Antibody recognition of a loop surface on the cation-independent mannose-6-phosphate receptor

A surface made largely of polar loops offers an antibody little nonpolar area to bury, and its charges and backbone groups give up their water only at a cost. This was the problem posed by a site on one domain of the bovine cation-independent mannose-6-phosphate receptor. All structures and effects on binding described here were computed predictions, not measurements.

The target sequence was: LLCGVSDGKQRFDLSALARHSELEQNWEAVDGSQREAEKKHFFINICHRVLQTGQARGCPEDAAVCAVDKNGSKNLGRFISSPTREKGNIQLSYSDGDECGGGQKIITNITLMCKPGDLESAPVLTTSRADGCFYEFEWRTAAACVL

The starting antibody Fv, numbered sequentially along each chain, was: VH: QVQLVQSGAEVKKPGASVKVSCKAFGYTFTGYYLHWVRQAPGQGLEWVGWINPNSGGTNYAQKFKGRVTMTRDTSISTAYMELSRLRSDDTAVYYCARDEGYSYGFFDYWGQGTMVTVSS VL: DIQMTQSPSSVSASVGDRVTIACRASQSISSYLNWYQQRPGKAPQLLIYAASSLQSGVPSRFSGSGSGTDFTLTINSLQPEDFATYYCQQSYRIPETFGGGTKLEIK

Predicted structure:
Amino acid sequence: LLCGVSDGKQRFDLSALARHSELEQNWEAVDGSQREAEKKHFFINICHRVLQTGQARGCPEDAAVCAVDKNGSKNLGRFISSPTREKGNIQLSYSDGDECGGGQKIITNITLMCKPGDLESAPVLTTSRADGCFYEFEWRTAAACVL
Amino acid sequence: QVQLVQSGAEVKKPGASVKVSCKAFGYTFTGYYLHWVRQAPGQGLEWVGWINPNSGGTNYAQKFKGRVTMTRDTSISTAYMELSRLRSDDTAVYYCARDEGYSYGFFDYWGQGTMVTVSS
Amino acid sequence: DIQMTQSPSSVSASVGDRVTIACRASQSISSYLNWYQQRPGKAPQLLIYAASSLQSGVPSRFSGSGSGTDFTLTINSLQPEDFATYYCQQSYRIPETFGGGTKLEIK
């Protein structure tokens, strides 16, 4: 597995967003459409499983995205595919998450968009499908810029 | 008023099992993790594990895996901790404690404690 | 496992004194550090969560500070009811662990 992508002319490397040490923190997003006590917290890593620390300490071991709410911790997808180029952006597709009904497993897509000079921005939840089987985040970051 | 009420004291022989109950009042039982923490006489606090009352999912400290089982009955808002193959060093007060929210990890309400004495 | 070391193990002080209790983690726990008071024969009660946040109903003479590995509980203007044992606890990694306790004796 690679933490980058090349299209023959341009190279991209997302490694700066990866969190490997328990001294670091997972990236985080919150579903603000929920009531306070019902809010779903998302813990996200790039090209790596989430760190099992803090509110994420009970997350499944192999989750690359983990949701934590009143129902516990859920695996929203694993890092088992390399990033791809998608219409000028970079897409990470985390798949093979927890079961979500009908034999389906949760998938999470992260679309990373180049924003020069901004390495410390955060992912934003843009889609949460009603059946709980699909999540989409967008992330504007310098890490998504061509090398 | 949030309250956790535990079952009464138990005296057991080595090798037996004990099951301690913790009944919740005054809040939505399935909305908060419950932890079990024990305290041997004159000693400090030791974490045993947690249960998510909504899902039934558990996590145990390694030293108790294989001997502890945490369960709950949501119809009566009650959590249980069963500890098997008891030995004298399991003598302790066993507390249930509510985790504020979903795995935040601080215990805002505690039961009164259940003394378990293991002696020959 | 993350080991939590409290110091001192006991302290004797007078009403009105300022008392500080230290708690050190064996690795960084960010601010996932909580403080509890336990009076003799009673269950612990939460004082401080997230290193410095005061639990509802706890007197303002209690305060917490620190992050990373070194944390402090401070009691300003000690009162007779503060006779108790104090524990820190980390909630950063499983298994959750407690410090060994600090027994506060009031002269």

In the starting model, target R57 formed a salt bridge with light E96, hydrogen-bonded to the backbones of heavy S103 and light S91, and lay against heavy W50 and light I94. Light R93 paired with target E22, while heavy Y102 covered target V68, D69 and K70. Each design was built on and compared with the baseline, the best sequence up to that point.

The first design, heavy G31D + heavy Y33W + light E96Y, ranked far worse than the start. Heavy G31 had made no lasting contact, and heavy Y33 had only grazed target G72 and S73, whereas light E96 had supplied the countercharge for target R57. The new complex could not be modelled reliably. Enclosing an arginine without an acidic partner is costly, which offered one plausible explanation.

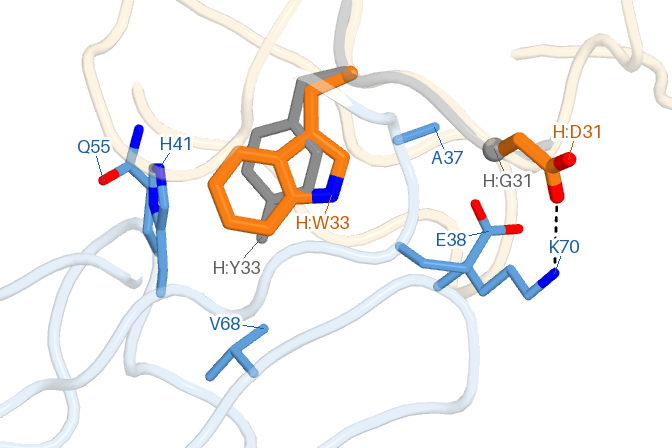
Heavy Y33W and G31D near target A37, H41, V68 and K70, with the old binder overlaid on the new pose, old side chains in gray, new ones in orange and target residues in blue. The close-ups each come from a single predicted structure, whose polar contacts are dashed; the text goes by what most predictions agree on, which may be fewer bonds.

Heavy G31D + heavy G101A + light E96Y was predicted to be strongly deleterious. Neither glycine had held a steady contact, and the resulting pose was too uncertain to interpret. Heavy Y33 was intact this time, so suspicion fell on the shared replacements, particularly the one that removed the acid beside target R57.

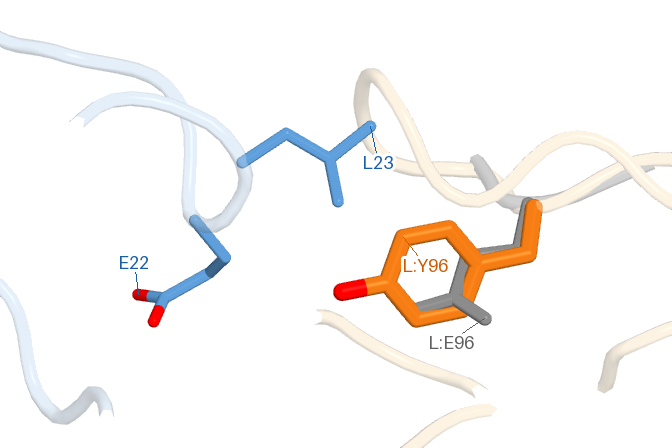
Light E96Y with target E22 and L23, the old binder overlaid on the new pose.

Heavy G31D + light I94W + light E96Y ranked far below the baseline. Both light-chain positions had engaged target R57, one by packing and the other by charge. No dependable binding mode emerged, suggesting that aromatic rings, although often good partners for arginine, could not stand in for the salt bridge here. The starting sequence remained the baseline.

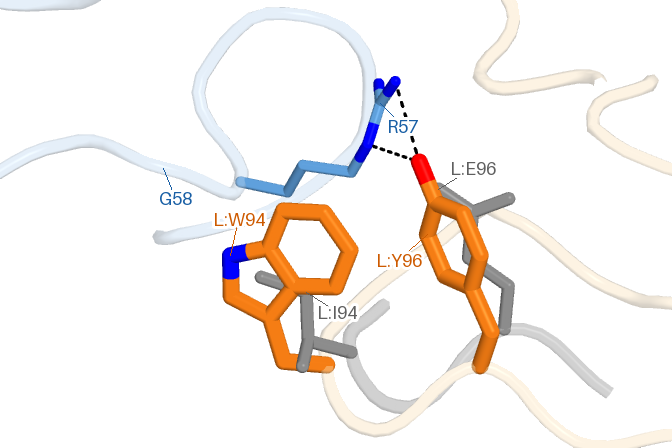
Light I94W and E96Y with target R57 and G58.

Heavy D99E + heavy G101W + light E96Y ranked far better and became the baseline. Heavy D99 had scarcely reached target R57, but glutamate, longer by one methylene group, formed a salt bridge with it. Light Y96 lay against the same arginine and hydrogen-bonded to it. Where glycine had offered no side chain, heavy W101 covered target H41, V68, D69 and K70. Its neighbor, heavy Y102, left target D69 and K70 for H41 and Q55, and heavy W50 lost contact with target R57.

The countercharge had in effect moved from the light chain to the heavy, which probably explained why light E96Y was now tolerated. The gain could not be divided among the three replacements.

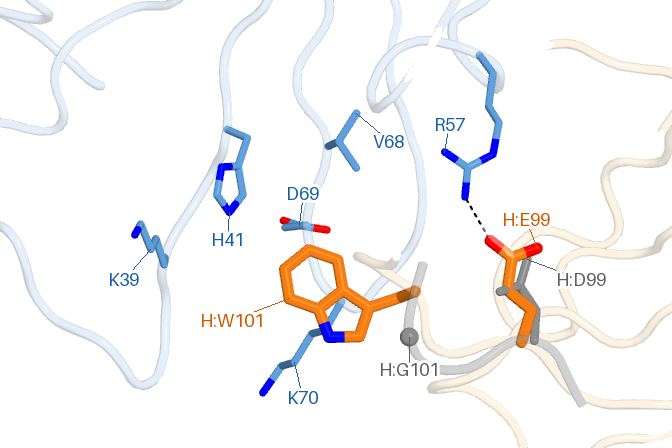
Heavy G101W and D99E with target H41, R57, V68, D69 and K70, the old binder overlaid on the new pose.

Heavy L34M was predicted to be neutral and was not kept. Neither leucine nor methionine made a persistent contact with the target. Heavy W101 lost its packing against target H41, apparently at little cost.

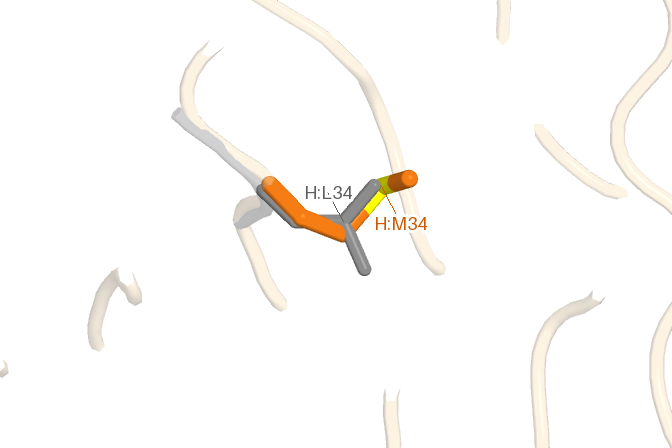
Heavy L34M, with no target residue near enough to be drawn.

Heavy N59R + light S30Y ranked about level with the baseline and was set aside. Neither original residue had engaged the target steadily. Heavy R59 only brushed target Q52 and the stretch from R57 to C59, while light Y30 hydrogen-bonded to the backbone of target L23 and rested on Q25. Heavy W101 again lost target H41. The added contacts may have done little more than repay the cost of displacing water.

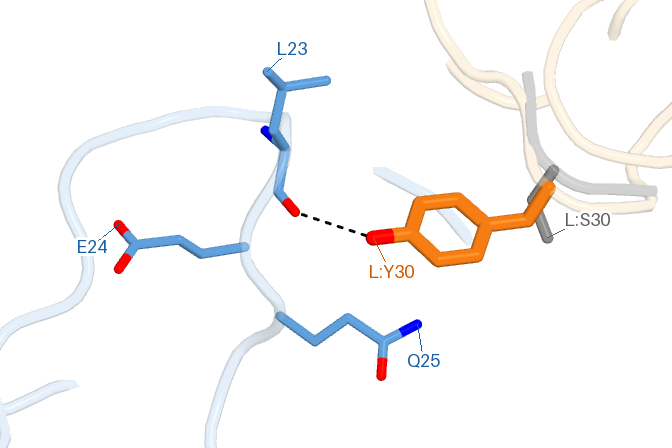
Light S30Y with target L23, E24 and Q25.

Heavy G31D + heavy N59Y + light S30R was predicted to be neutral, leaving the baseline unchanged. Heavy G31 had lain just within reach of target K70, and aspartate made only glancing contact with K70 and N71. Heavy Y59, like the asparagine before it, found no steady partner. Light R30 reached target Q25, as serine had not, without evident net benefit.

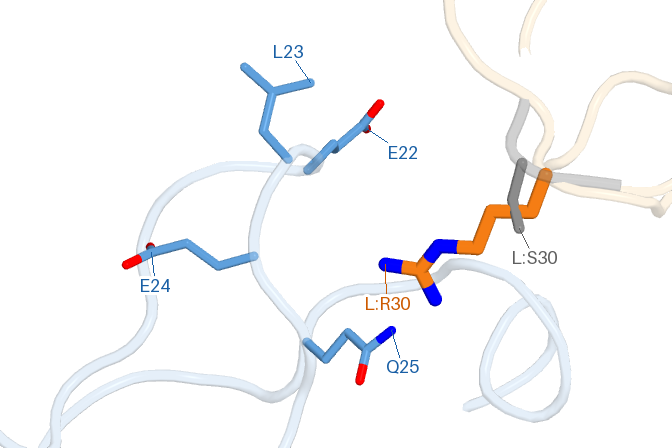
Light S30R with target E22, L23, E24 and Q25.

Heavy E99D + heavy W101G + heavy G105D ranked far worse. It removed both the glutamate that paired with target R57 and the indole that covered target H41 and V68 through K70, and the antibody could no longer be placed with confidence. Heavy G105 had lain at the edge of target R57, but an aspartate there did not rescue the design. This suggested that the arginine needed a precisely positioned acid, although the lost packing or the loss of glycine at heavy 105 could also have been responsible.

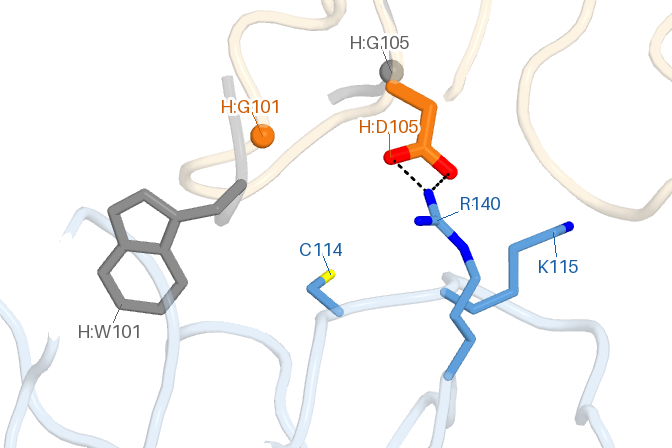
Heavy W101G and G105D with target C114, K115 and R140, the old binder overlaid on the new pose.

Light S30R + light R93K was predicted to be beneficial, and both replacements entered the baseline. Light R30 added packing against target Q25. Light K93 preserved the salt bridge that arginine had made with target E22 and also packed against that residue, while light I94 regained contact with target R57. Since light S30R had appeared in a neutral design, a better fit of the lysine was a reasonable inference, but neither replacement was tested alone.

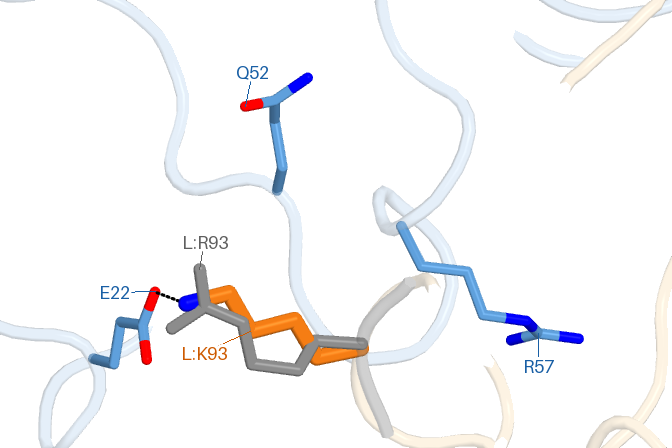
Light R93K with target E22, Q52 and R57.

Heavy S55K + light S28Y + light Y92W ranked about the same as the new baseline and was not retained. Heavy K55 traded serine's hydrogen bond to the backbone of target N71 for packing on that residue. Light Y28 lay against target L23, which serine had hardly reached. Light W92 kept the contacts with target T53 and G54 but lacked the tyrosine's hydrogen bond to the backbone of target E22. Light Q27 and R30 also lost their contacts with target E22 and Q25, respectively, so gains and losses may have cancelled.

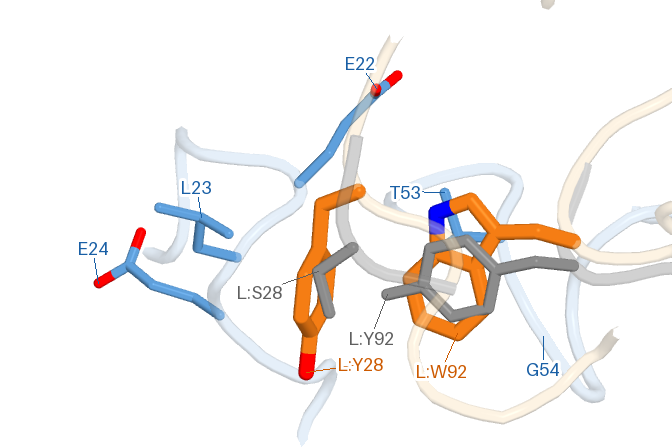
Light Y92W and S28Y with target E22, L23, T53 and G54.

Heavy Y104T + light Y92T was predicted to be severely deleterious. Heavy Y104 had been only marginally in contact with target Q55 and R57, but light Y92 had spanned two target loops, linking E22 with T53 and G54. The threonine design gave no trustworthy pose. Together with the tolerance of tryptophan, this pointed to a need for a large ring at light 92, though heavy Y104 might also have supported its own loop.

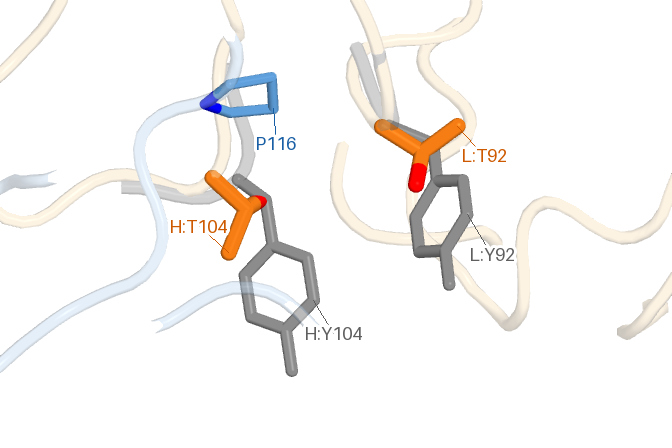
Light Y92T and heavy Y104T with target P116, the old binder overlaid on the new pose.

Heavy N59R + light S28W was predicted to be neutral and was not carried forward. Unlike asparagine, heavy R59 hydrogen-bonded to the backbone of target G58 and C59. Light W28 turned a slight touch on target L23 into packing against E22 and L23. A hydrogen bond to the backbone of target N71 passed from heavy S55 to heavy N52. The contacts did not explain why this fuller interface ranked no better.

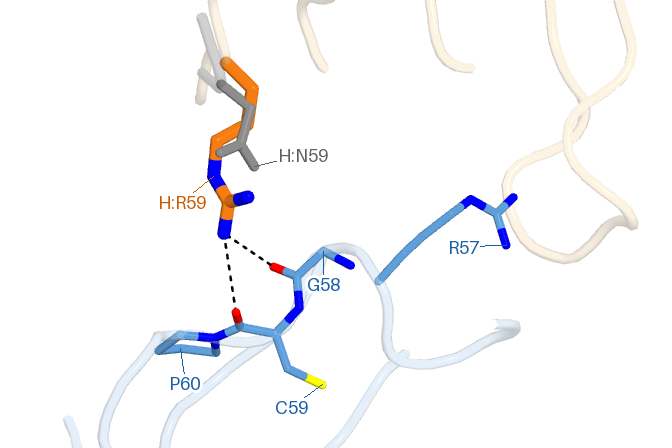
Heavy N59R with target R57, G58, C59 and P60.

Heavy G31D + heavy N59R + light S28Y ranked better and became the baseline. Three positions that had made little or no contact were now engaged: heavy D31 formed a salt bridge with target K70, heavy R59 hydrogen-bonded to the backbone of target G58 and C59, and light Y28 rested on target L23. Each replacement had appeared earlier in a neutral design. The salt bridge had not formed then and may have mattered, but the predicted benefit could be assigned only to the combination.

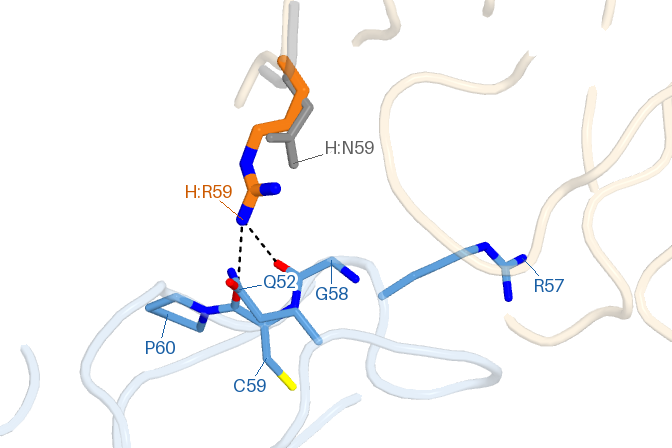
Heavy N59R with target Q52, R57, G58, C59 and P60.

Heavy Y102Q + light Y32N ranked far worse. Heavy Y102 had hydrogen-bonded to target H41 and packed against H41 and Q55. Light Y32 had covered target G54 and hydrogen-bonded to both the backbone and side chain of Q55. No reliable complex was obtained with the amides, which could still form hydrogen bonds but probably lacked the reach and flat surface of one or both rings.

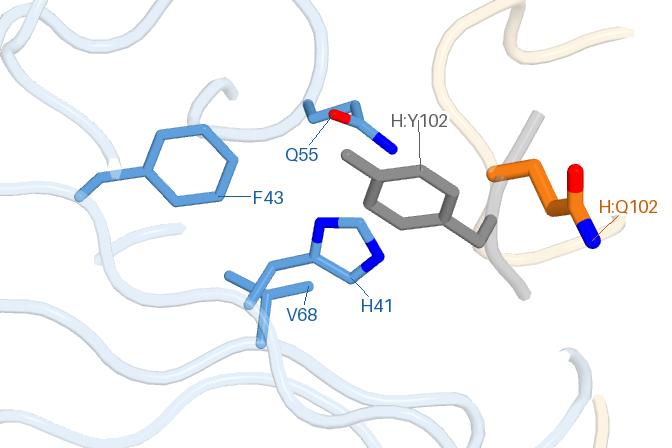
Heavy Y102Q with target H41, F43, Q55 and V68.

The best design overall therefore carried heavy G31D + N59R + D99E + G101W and light S28Y + S30R + R93K + E96Y. It ranked far better than the start, and its interface was predicted with confidence.

Its sequence was: VH: QVQLVQSGAEVKKPGASVKVSCKAFGYTFTDYYLHWVRQAPGQGLEWVGWINPNSGGTRYAQKFKGRVTMTRDTSISTAYMELSRLRSDDTAVYYCAREEWYSYGFFDYWGQGTMVTVSS VL: DIQMTQSPSSVSASVGDRVTIACRASQYIRSYLNWYQQRPGKAPQLLIYAASSLQSGVPSRFSGSGSGTDFTLTINSLQPEDFATYYCQQSYKIPYTFGGGTKLEIK

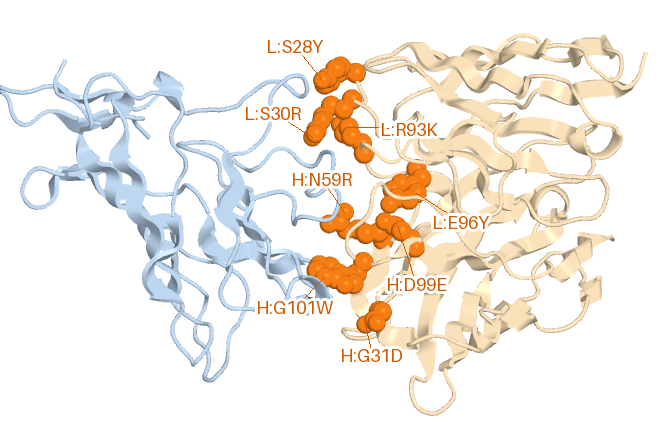
The whole final complex, with the target in pale blue, the antibody in pale orange and the side chains that differ from the start as orange spheres.

The predictions favored a binder organized around target R57, with a glutamate at heavy 99 to meet its charge, a tyrosine at light 96 alongside it, and backbone hydrogen bonds from heavy S103 and light S91. Around this center they favored large aromatic side chains: heavy 101 over target H41 and V68 through K70, and heavy 102, light 32 and light 92 along target T53 through Q55. At the rim, the preferred combination set a lysine at light 93 against target E22, an aspartate at heavy 31 against target K70, an arginine at heavy 59 against the backbone of target G58 and C59, and light Y28 and R30 against target L23 and Q25. Added rim contacts often left the ranking unchanged, however. The changes to avoid were those that left target R57 without a well-placed acid or exchanged the interface's aromatic rings for smaller side chains.